A leucine on an acid-rich helix stood out near the C terminus of the target, a NUDIX domain-containing protein from Rhodomicrobium. A helical minibinder of 69 residues was mutated against this protein, each step building on the best design so far, called the reference. All structures and binding effects described here came from computation, not from experiment.

Target sequence: MQMINEELIGHLRQKAEHNGIEKLVVGAIIQRDGGVLILRRSPDEAFLAGLHEIPSGGVEPGEDLLAALSREIKEETGLTVATVRGYVNAFDYMSGSGRRTRQLNFIVEVDDGPVTLNPEEHDAFLWADPASEEFADLNMSDETSDCILRSGPAR

Starting binder sequence: MTEEERREKAERAARMLVRYSKALMRLLEEGESEEAINAVLEAMRRSFRLAGALEVFEAFYRAFKAYTQ

Structure prediction before any mutation:
């Protein structure tokens, strides 16, 4: 985990540009009360239906990475960011539209409040301790599981 | 414990071993810090303890440390 500052954020953007990345995505490892927030993709989704994942979304043109992170968390979960604790890692994939995409993953703490989903995108959520059998049983990509495990115990 | 329950528990423990081993190998291949590696090892230890299989983790840990010497 690397501490957040303007130098790190600038480096992450420059590195993506040098590597030919066409789309940046921010991913949120949201920690609260010993659990990590996990969302289940709606069975009606065209891509990866039913997969368990962390909240994530595309960075808009000209948008600051941390601003994108807060916006996507609010849009997808209704939660408000209290603290961005650090940067964990990145992974690359081809988007549904065929763009070279890099997802940058951050550890986030949120204020108290209920999770409110957009049911067309995600139909369920859970707060899972990464050490639990419940977490071990989730249908989750290796990349998603890896970034959660690298983030350490949930606070 | 029934035969079915024992089998299911063994299958779950096997999946846990695979998941954590894959994560650890990726960290090693990427040259990640010992802090990152230890975070995954600690999560693994907690997971196996909660599953009542801490002895499996202890055996894995000894093999892992020998592998990375």
């Amino acid at each position: 985990m690397q501490m957040i500052n303007e130098e790190l954020i600038g480096h992450l953007r420059q590195k993506a540009e040098h590597n030919g990345i066409e789309k940046l995505v921010v991913g949120a490892i949201i920690q609260r009360d010993g659990g990590v927030l996990i969302l289940r993709r709606s069975p009606d989704e065209a891509f990866l239906a039913g997969l368990h994942e962390i909240p994530s979304g595309g960075v808009e043109p000209g948008e600051d990475l941390l601003a994108a992170l807060s916006r996507e968390i609010k849009e997808e979960t209704g939660l408000t960011v209290a603290t961005v604790r650090g940067y964990v890692n990145a992974f690359d994939y081809m988007s549904g539209s065929g763009r070279r995409t890099r997802q940058l993953n951050f550890i986030v703490e949120v204020d108290d409040g209920p999770v409110t989903l957009n049911p067309e995108e995600h139909d369920a959520f859970l707060w899972a301790d990464p050490a639990s059998e419940e977490f071990a049983d989730l249908n989750m990509s290796d990349e998603t599981s890896d970034c959660i495990l690298r983030s350490g115990p949930a606070r | 414990m029934t035969e079915e329950e024992r089998r299911e528990k063994a299958e779950r423990a096997a999946r846990m071993l695979v998941r954590y081993s894959k994560a650890l190998m990726r960290l090693l291949e990427e040259g990640e810090s010992e802090e990152a590696i230890n975070a995954v090892l600690e999560a693994m230890r907690r997971s196996f303890r909660l599953a009542g299989a801490l002895e499996v983790f202890e055996a894995f840990y000894r093999a892992f440390k020998a592998y990375t010497q």

The first step was Arg15Lys, in binder helix 1. The starting design had no reliable placement on the target, so none of its residues had contacts that could be assigned. The mutation yielded a looser predicted binder, also without a settled position. Lysine kept the positive charge, and nothing structural explained the drop.

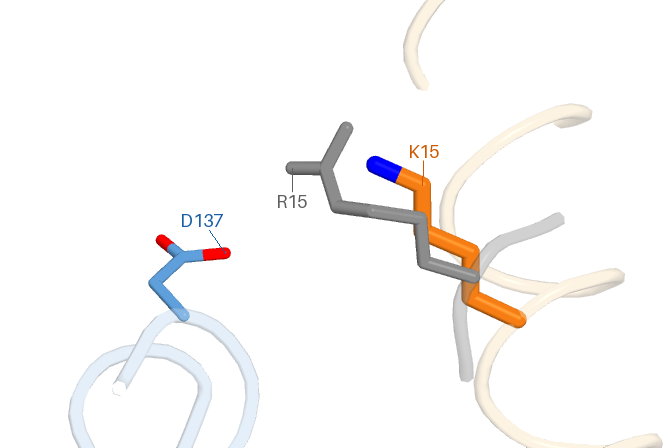
Arg15Lys near target Asp137, with the old side chain in gray, the new one in orange and target residues in blue. The close-ups each come from a single predicted structure, whose polar contacts are dashed; the text goes by what most predictions agree on, which may be fewer bonds.

The second step combined Arg19Gln in helix 1 with Ala39Val in helix 2. With the starting design as the baseline, the pair lowered predicted affinity. One mutation removed a charge and the other added a branched side chain, but the binding mode stayed uncertain and neither could be blamed alone.

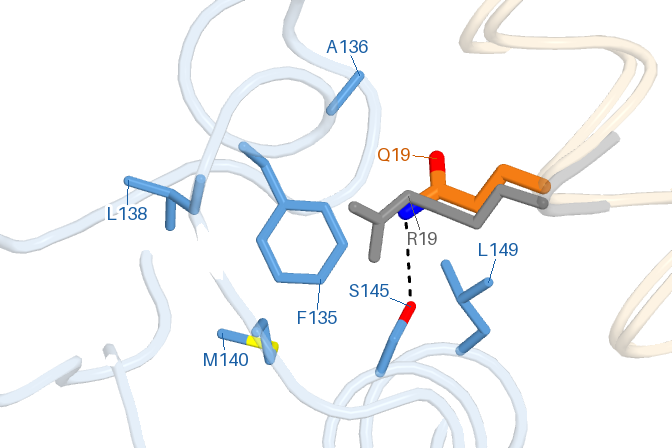
Arg19Gln with target Phe135, Ala136, Ser145 and Leu149.

Next came Glu32Asp, which shortened an acidic side chain in the loop between binder helices 1 and 2. The model expected binding to fall. It still could not place the binder with confidence, leaving the cause unknown.

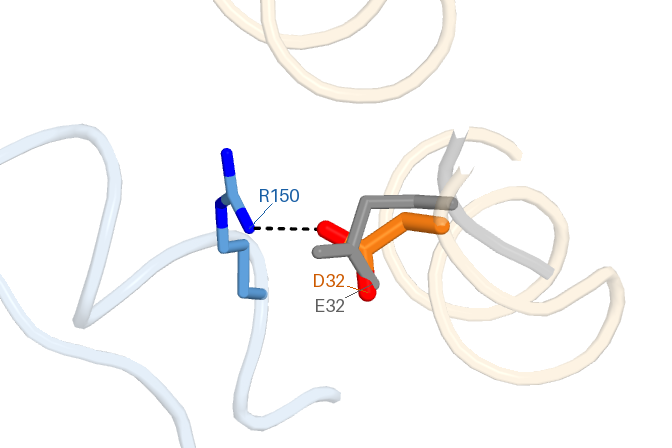
Glu32Asp beside target Arg150.

The fourth step paired Arg46Leu with Ser47Ala, replacing two polar neighbours in helix 2 with nonpolar ones. This left the design a weaker binder in the prediction. No dependable interface emerged, and the two effects could not be separated.

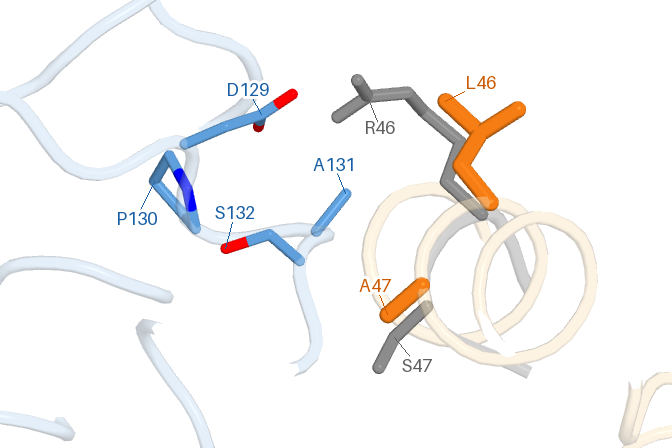
Arg46Leu and Ser47Ala with target Asp129, Pro130, Ala131 and Ser132.

Arg15Lys then returned together with Arg19Thr, exchanging two arginines one turn apart in helix 1. The result was a looser predicted binder, again with an uncertain position. Arg15Lys had already fared worse by itself, so this said little about threonine.

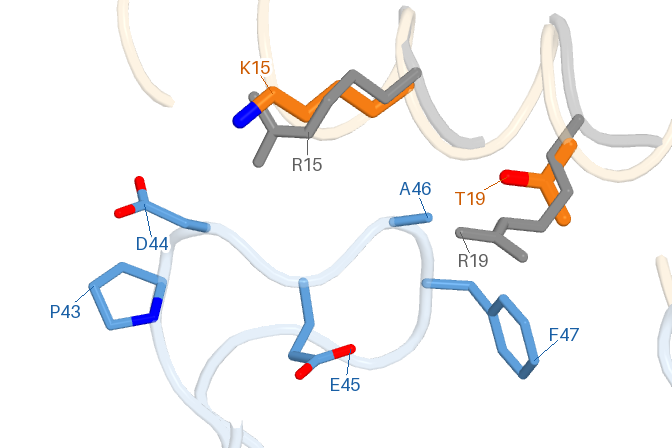
Arg15Lys and Arg19Thr with target Pro43, Asp44, Glu45, Ala46 and Phe47, the old binder laid onto the new pose.

The sixth step, Leu27Tyr, put an aromatic ring and a hydroxyl near the end of helix 1. It lowered computed affinity relative to the reference. The larger side chain did not settle the binder anywhere, so there were no contacts to interpret.

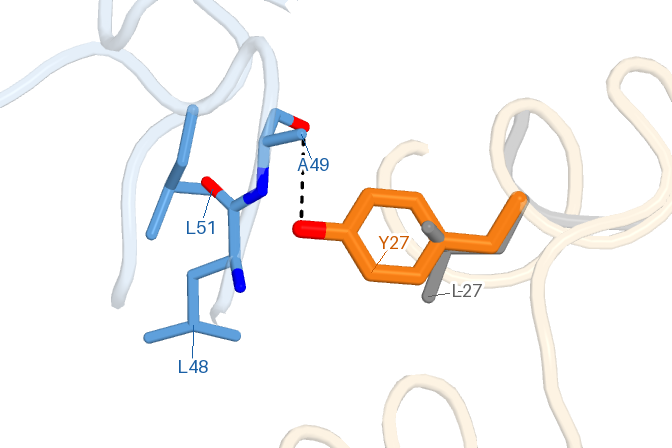
Leu27Tyr with target Leu48, Ala49 and Leu51, the old binder laid onto the new pose.

Leu50Phe made a similar exchange of leucine for a ring in helix 2. Binding was expected to fall, and the placement remained unresolved. The starting design was still the reference.

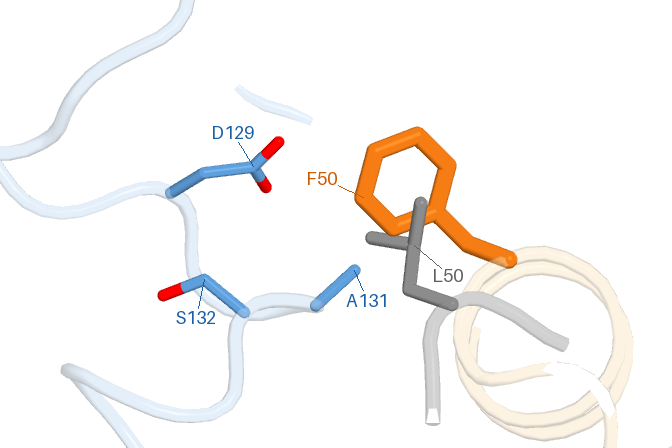
Leu50Phe with target Asp129, Ala131 and Ser132.

The eighth step combined Ala43Gly and Ser47Ala, one turn apart in helix 2, where the old residues likewise had no assignable partners. The pair left the design a far stronger predicted binder and became the reference. The binder now had a credible position, with its Ala47 resting against target Ala131 and its Gly43 grazing target Ala131 and Pro153.

Glycine usually costs helix stability, but losing a methyl group may have let the helix approach these target loops, while alanine offered a small nonpolar surface to match Ala131. Neither mutation was tested alone. Ser47Ala had not been enough when paired with Arg46Leu, so the credit belonged to this combination.

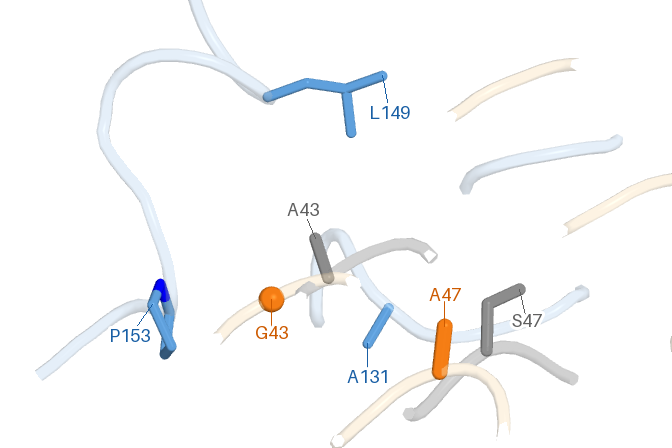
Ala43Gly and Ser47Ala with target Ala131, Leu149 and Pro153.

Arg12His altered a helix 1 residue that lay against target Glu133 and formed a salt bridge with it. The mutation yielded a binder predicted to be about equivalent to the reference, and it was not kept. Histidine still touched Glu133, but the salt bridge disappeared, as did the contact between binder Met16 and Glu133. That ion pair apparently contributed little, as is common where water competes for the charges.

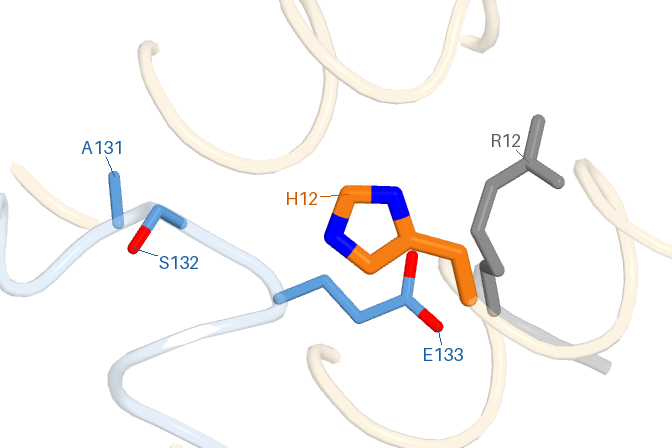
Arg12His with target Ala131, Ser132 and Glu133.

Arg26Tyr replaced another helix 1 arginine, which ran alongside target Asp146 and paired with its charge. Against the reference, predicted affinity dropped sharply. The binder also lost its defined position on the target. Unlike the salt bridge at position 12, this one may have been an anchor, although a poor fit of the rigid tyrosine ring could also have contributed.

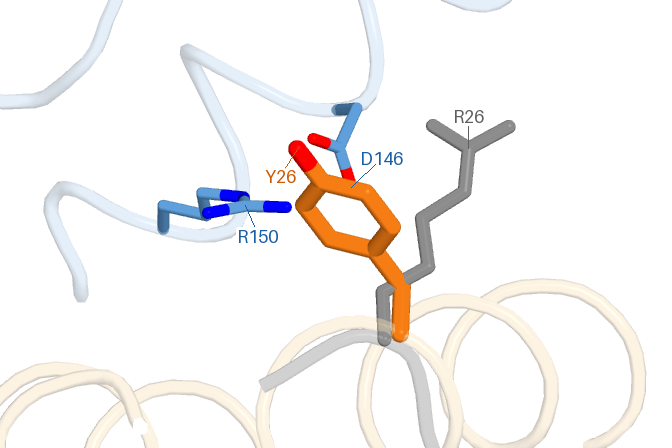
Arg26Tyr with target Asp146 and Arg150, the variant laid onto the earlier design's pose.

In Ala39Arg, the original helix 2 alanine only brushed target Arg150, Gly152 and Pro153. The model expected binding to rise, and the variant became the reference. The arginine reached target Met1, and binder Val40 gained a contact with target Arg150. No salt bridge appeared at position 39, so the benefit probably came from a long, flexible side chain covering surface beyond the reach of alanine.

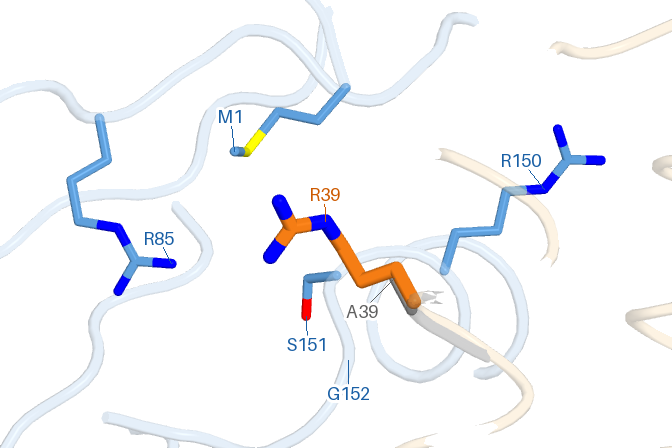
Ala39Arg with target Met1, Arg85, Arg150, Ser151 and Gly152.

Arg39Trp then replaced the arginine that touched target Met1. It left the design a much weaker binder by prediction, so arginine stayed. The complex no longer had a trustworthy arrangement. Size alone was evidently not what this position needed: a broad, rigid indole may not have fitted where alanine was tolerated and arginine could bend.

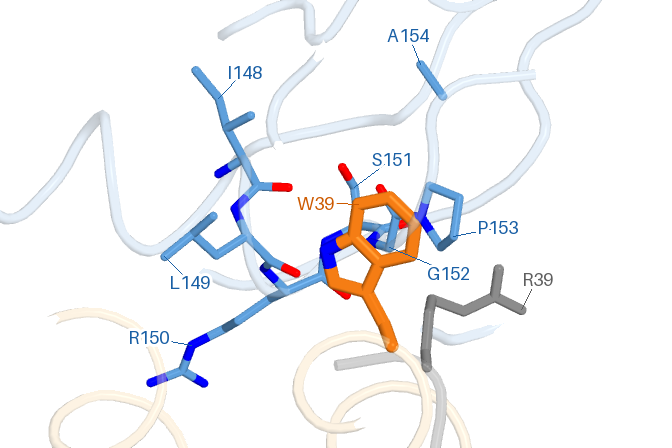
Arg39Trp with target residues Ile148 through Ala154, the variant laid onto the earlier design's pose.

Ala23Thr changed a helix 1 residue that sat against target Leu149. It yielded a tighter predicted binder and was carried forward as the reference. Threonine gave up that contact and formed a hydrogen bond to target Asp146, the partner of binder Arg26. Binder Arg19 lost its contact with target Phe135, and binder Val40 its contact with target Arg150. A short hydroxyl-bearing side chain suits a nearby carboxylate, and the new bond seemed to outweigh these losses.

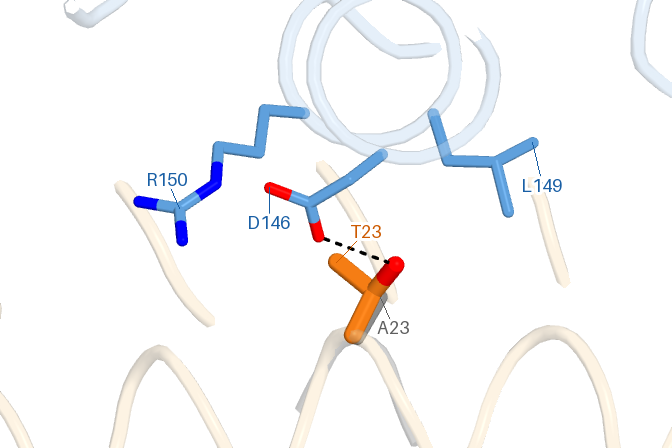
Ala23Thr with target Asp146, Leu149 and Arg150.

Arg19Lys targeted a well-connected helix 1 residue, which lay against target Ala136 and Leu149 and made hydrogen bonds to the Ala136 backbone and to Ser145. The mutation kept computed affinity near baseline, and the reference was unchanged. Lysine preserved the contacts with Ala136 and Leu149 but neither hydrogen bond, suggesting that those bonds added little overall.

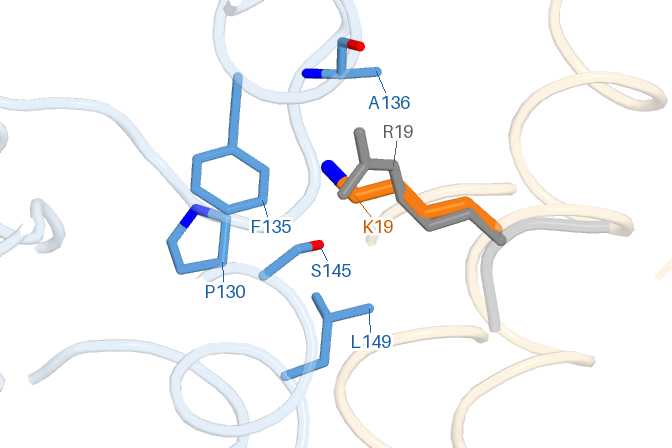
Arg19Lys with target Pro130, Phe135, Ala136, Ser145 and Leu149.

Arg12Lys revisited the arginine that touched and charge-paired with target Glu133. Binding was expected to hold, and the mutation was not adopted. Lysine kept both interactions, while binder Arg19 lost its hydrogen bond to target Ser145. With arginine, lysine and histidine all faring alike, position 12 looked permissive.

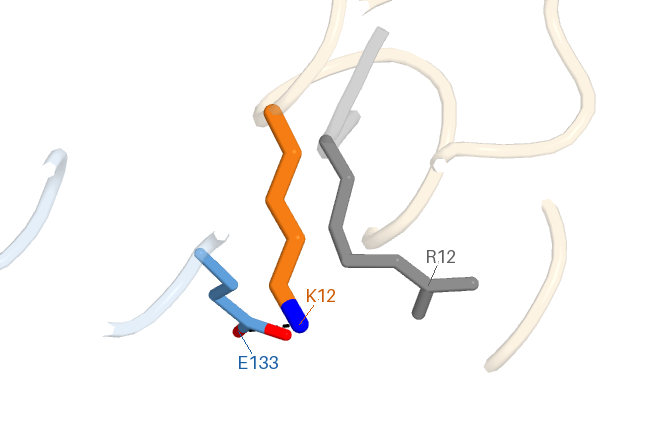
Arg12Lys beside target Glu133.

Arg19Ile put a branched, nonpolar side chain in place of the arginine that contacted target Ala136, Ser145 and Leu149. It left the design about as good a predicted binder, and the reference stood. Isoleucine only skimmed those three residues. Binder Arg12 and Arg15 gained salt bridges to target Asp137, and binder Lys22 settled against target Asp142. Meanwhile, binder Arg39 lost target Met1 and Ser151, and binder Glu42 lost target Pro153. These gains and losses may have cancelled, so the step did not show that contacts at position 19 were worthless.

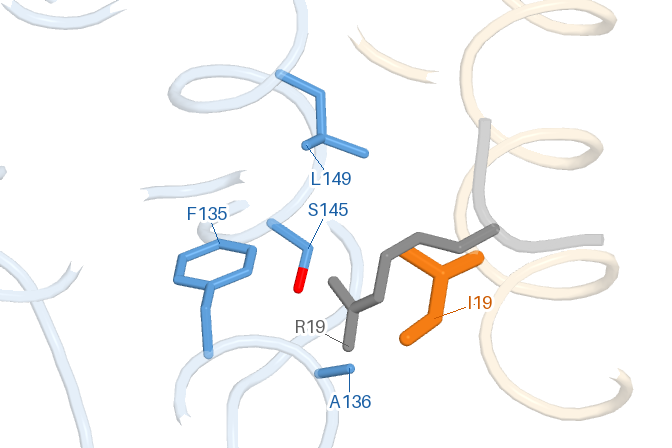
Arg19Ile with target Phe135, Ala136, Ser145 and Leu149.

The best design overall was the reference from step thirteen, carrying Ala23Thr, Ala39Arg, Ala43Gly and Ser47Ala. It was predicted to bind far better than the starting design, with a confidently modelled interface.

Final binder sequence: MTEEERREKAERAARMLVRYSKTLMRLLEEGESEEAINRVLEGMRRAFRLAGALEVFEAFYRAFKAYTQ

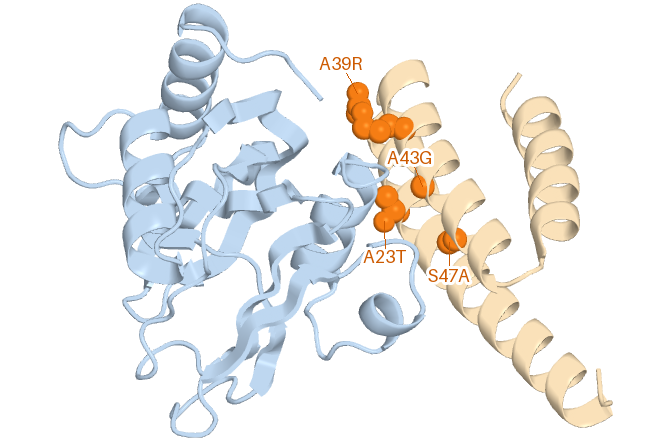
The final complex, with the target in pale blue, the binder in pale orange and side chains that differ from the start as orange spheres.

The predictions favored a helix 1 that met the target's acidic surface with positive charges and hydrogen bond donors. The clearest focus was target Asp146, held by binder Arg26 and the hydroxyl of binder Thr23. Around it, binder Lys22 paired with target Asp142, Arg12 and Arg15 with target Glu133, and Glu30 with target Arg150. Binder Arg19 and Tyr20 covered target Leu149, and binder Leu27 lay against Arg150. Positions 12 and 19 tolerated the substitutions tried on the docked binder, without predicted gain.

On helix 2, the predictions favored glycine at 43 together with alanine at 47, facing target Ala131, which binder Arg46 and Leu50 also enclosed. Arg46 additionally paired with target Asp129, and binder Glu42 touched target Pro153. Position 39 did best with a long, flexible arginine reaching target Met1, Ser151 and Gly152. The changes most clearly disfavored were bulky aromatic rings in place of the arginines at 26 and 39, each of which cost the binder its modelled position on the target.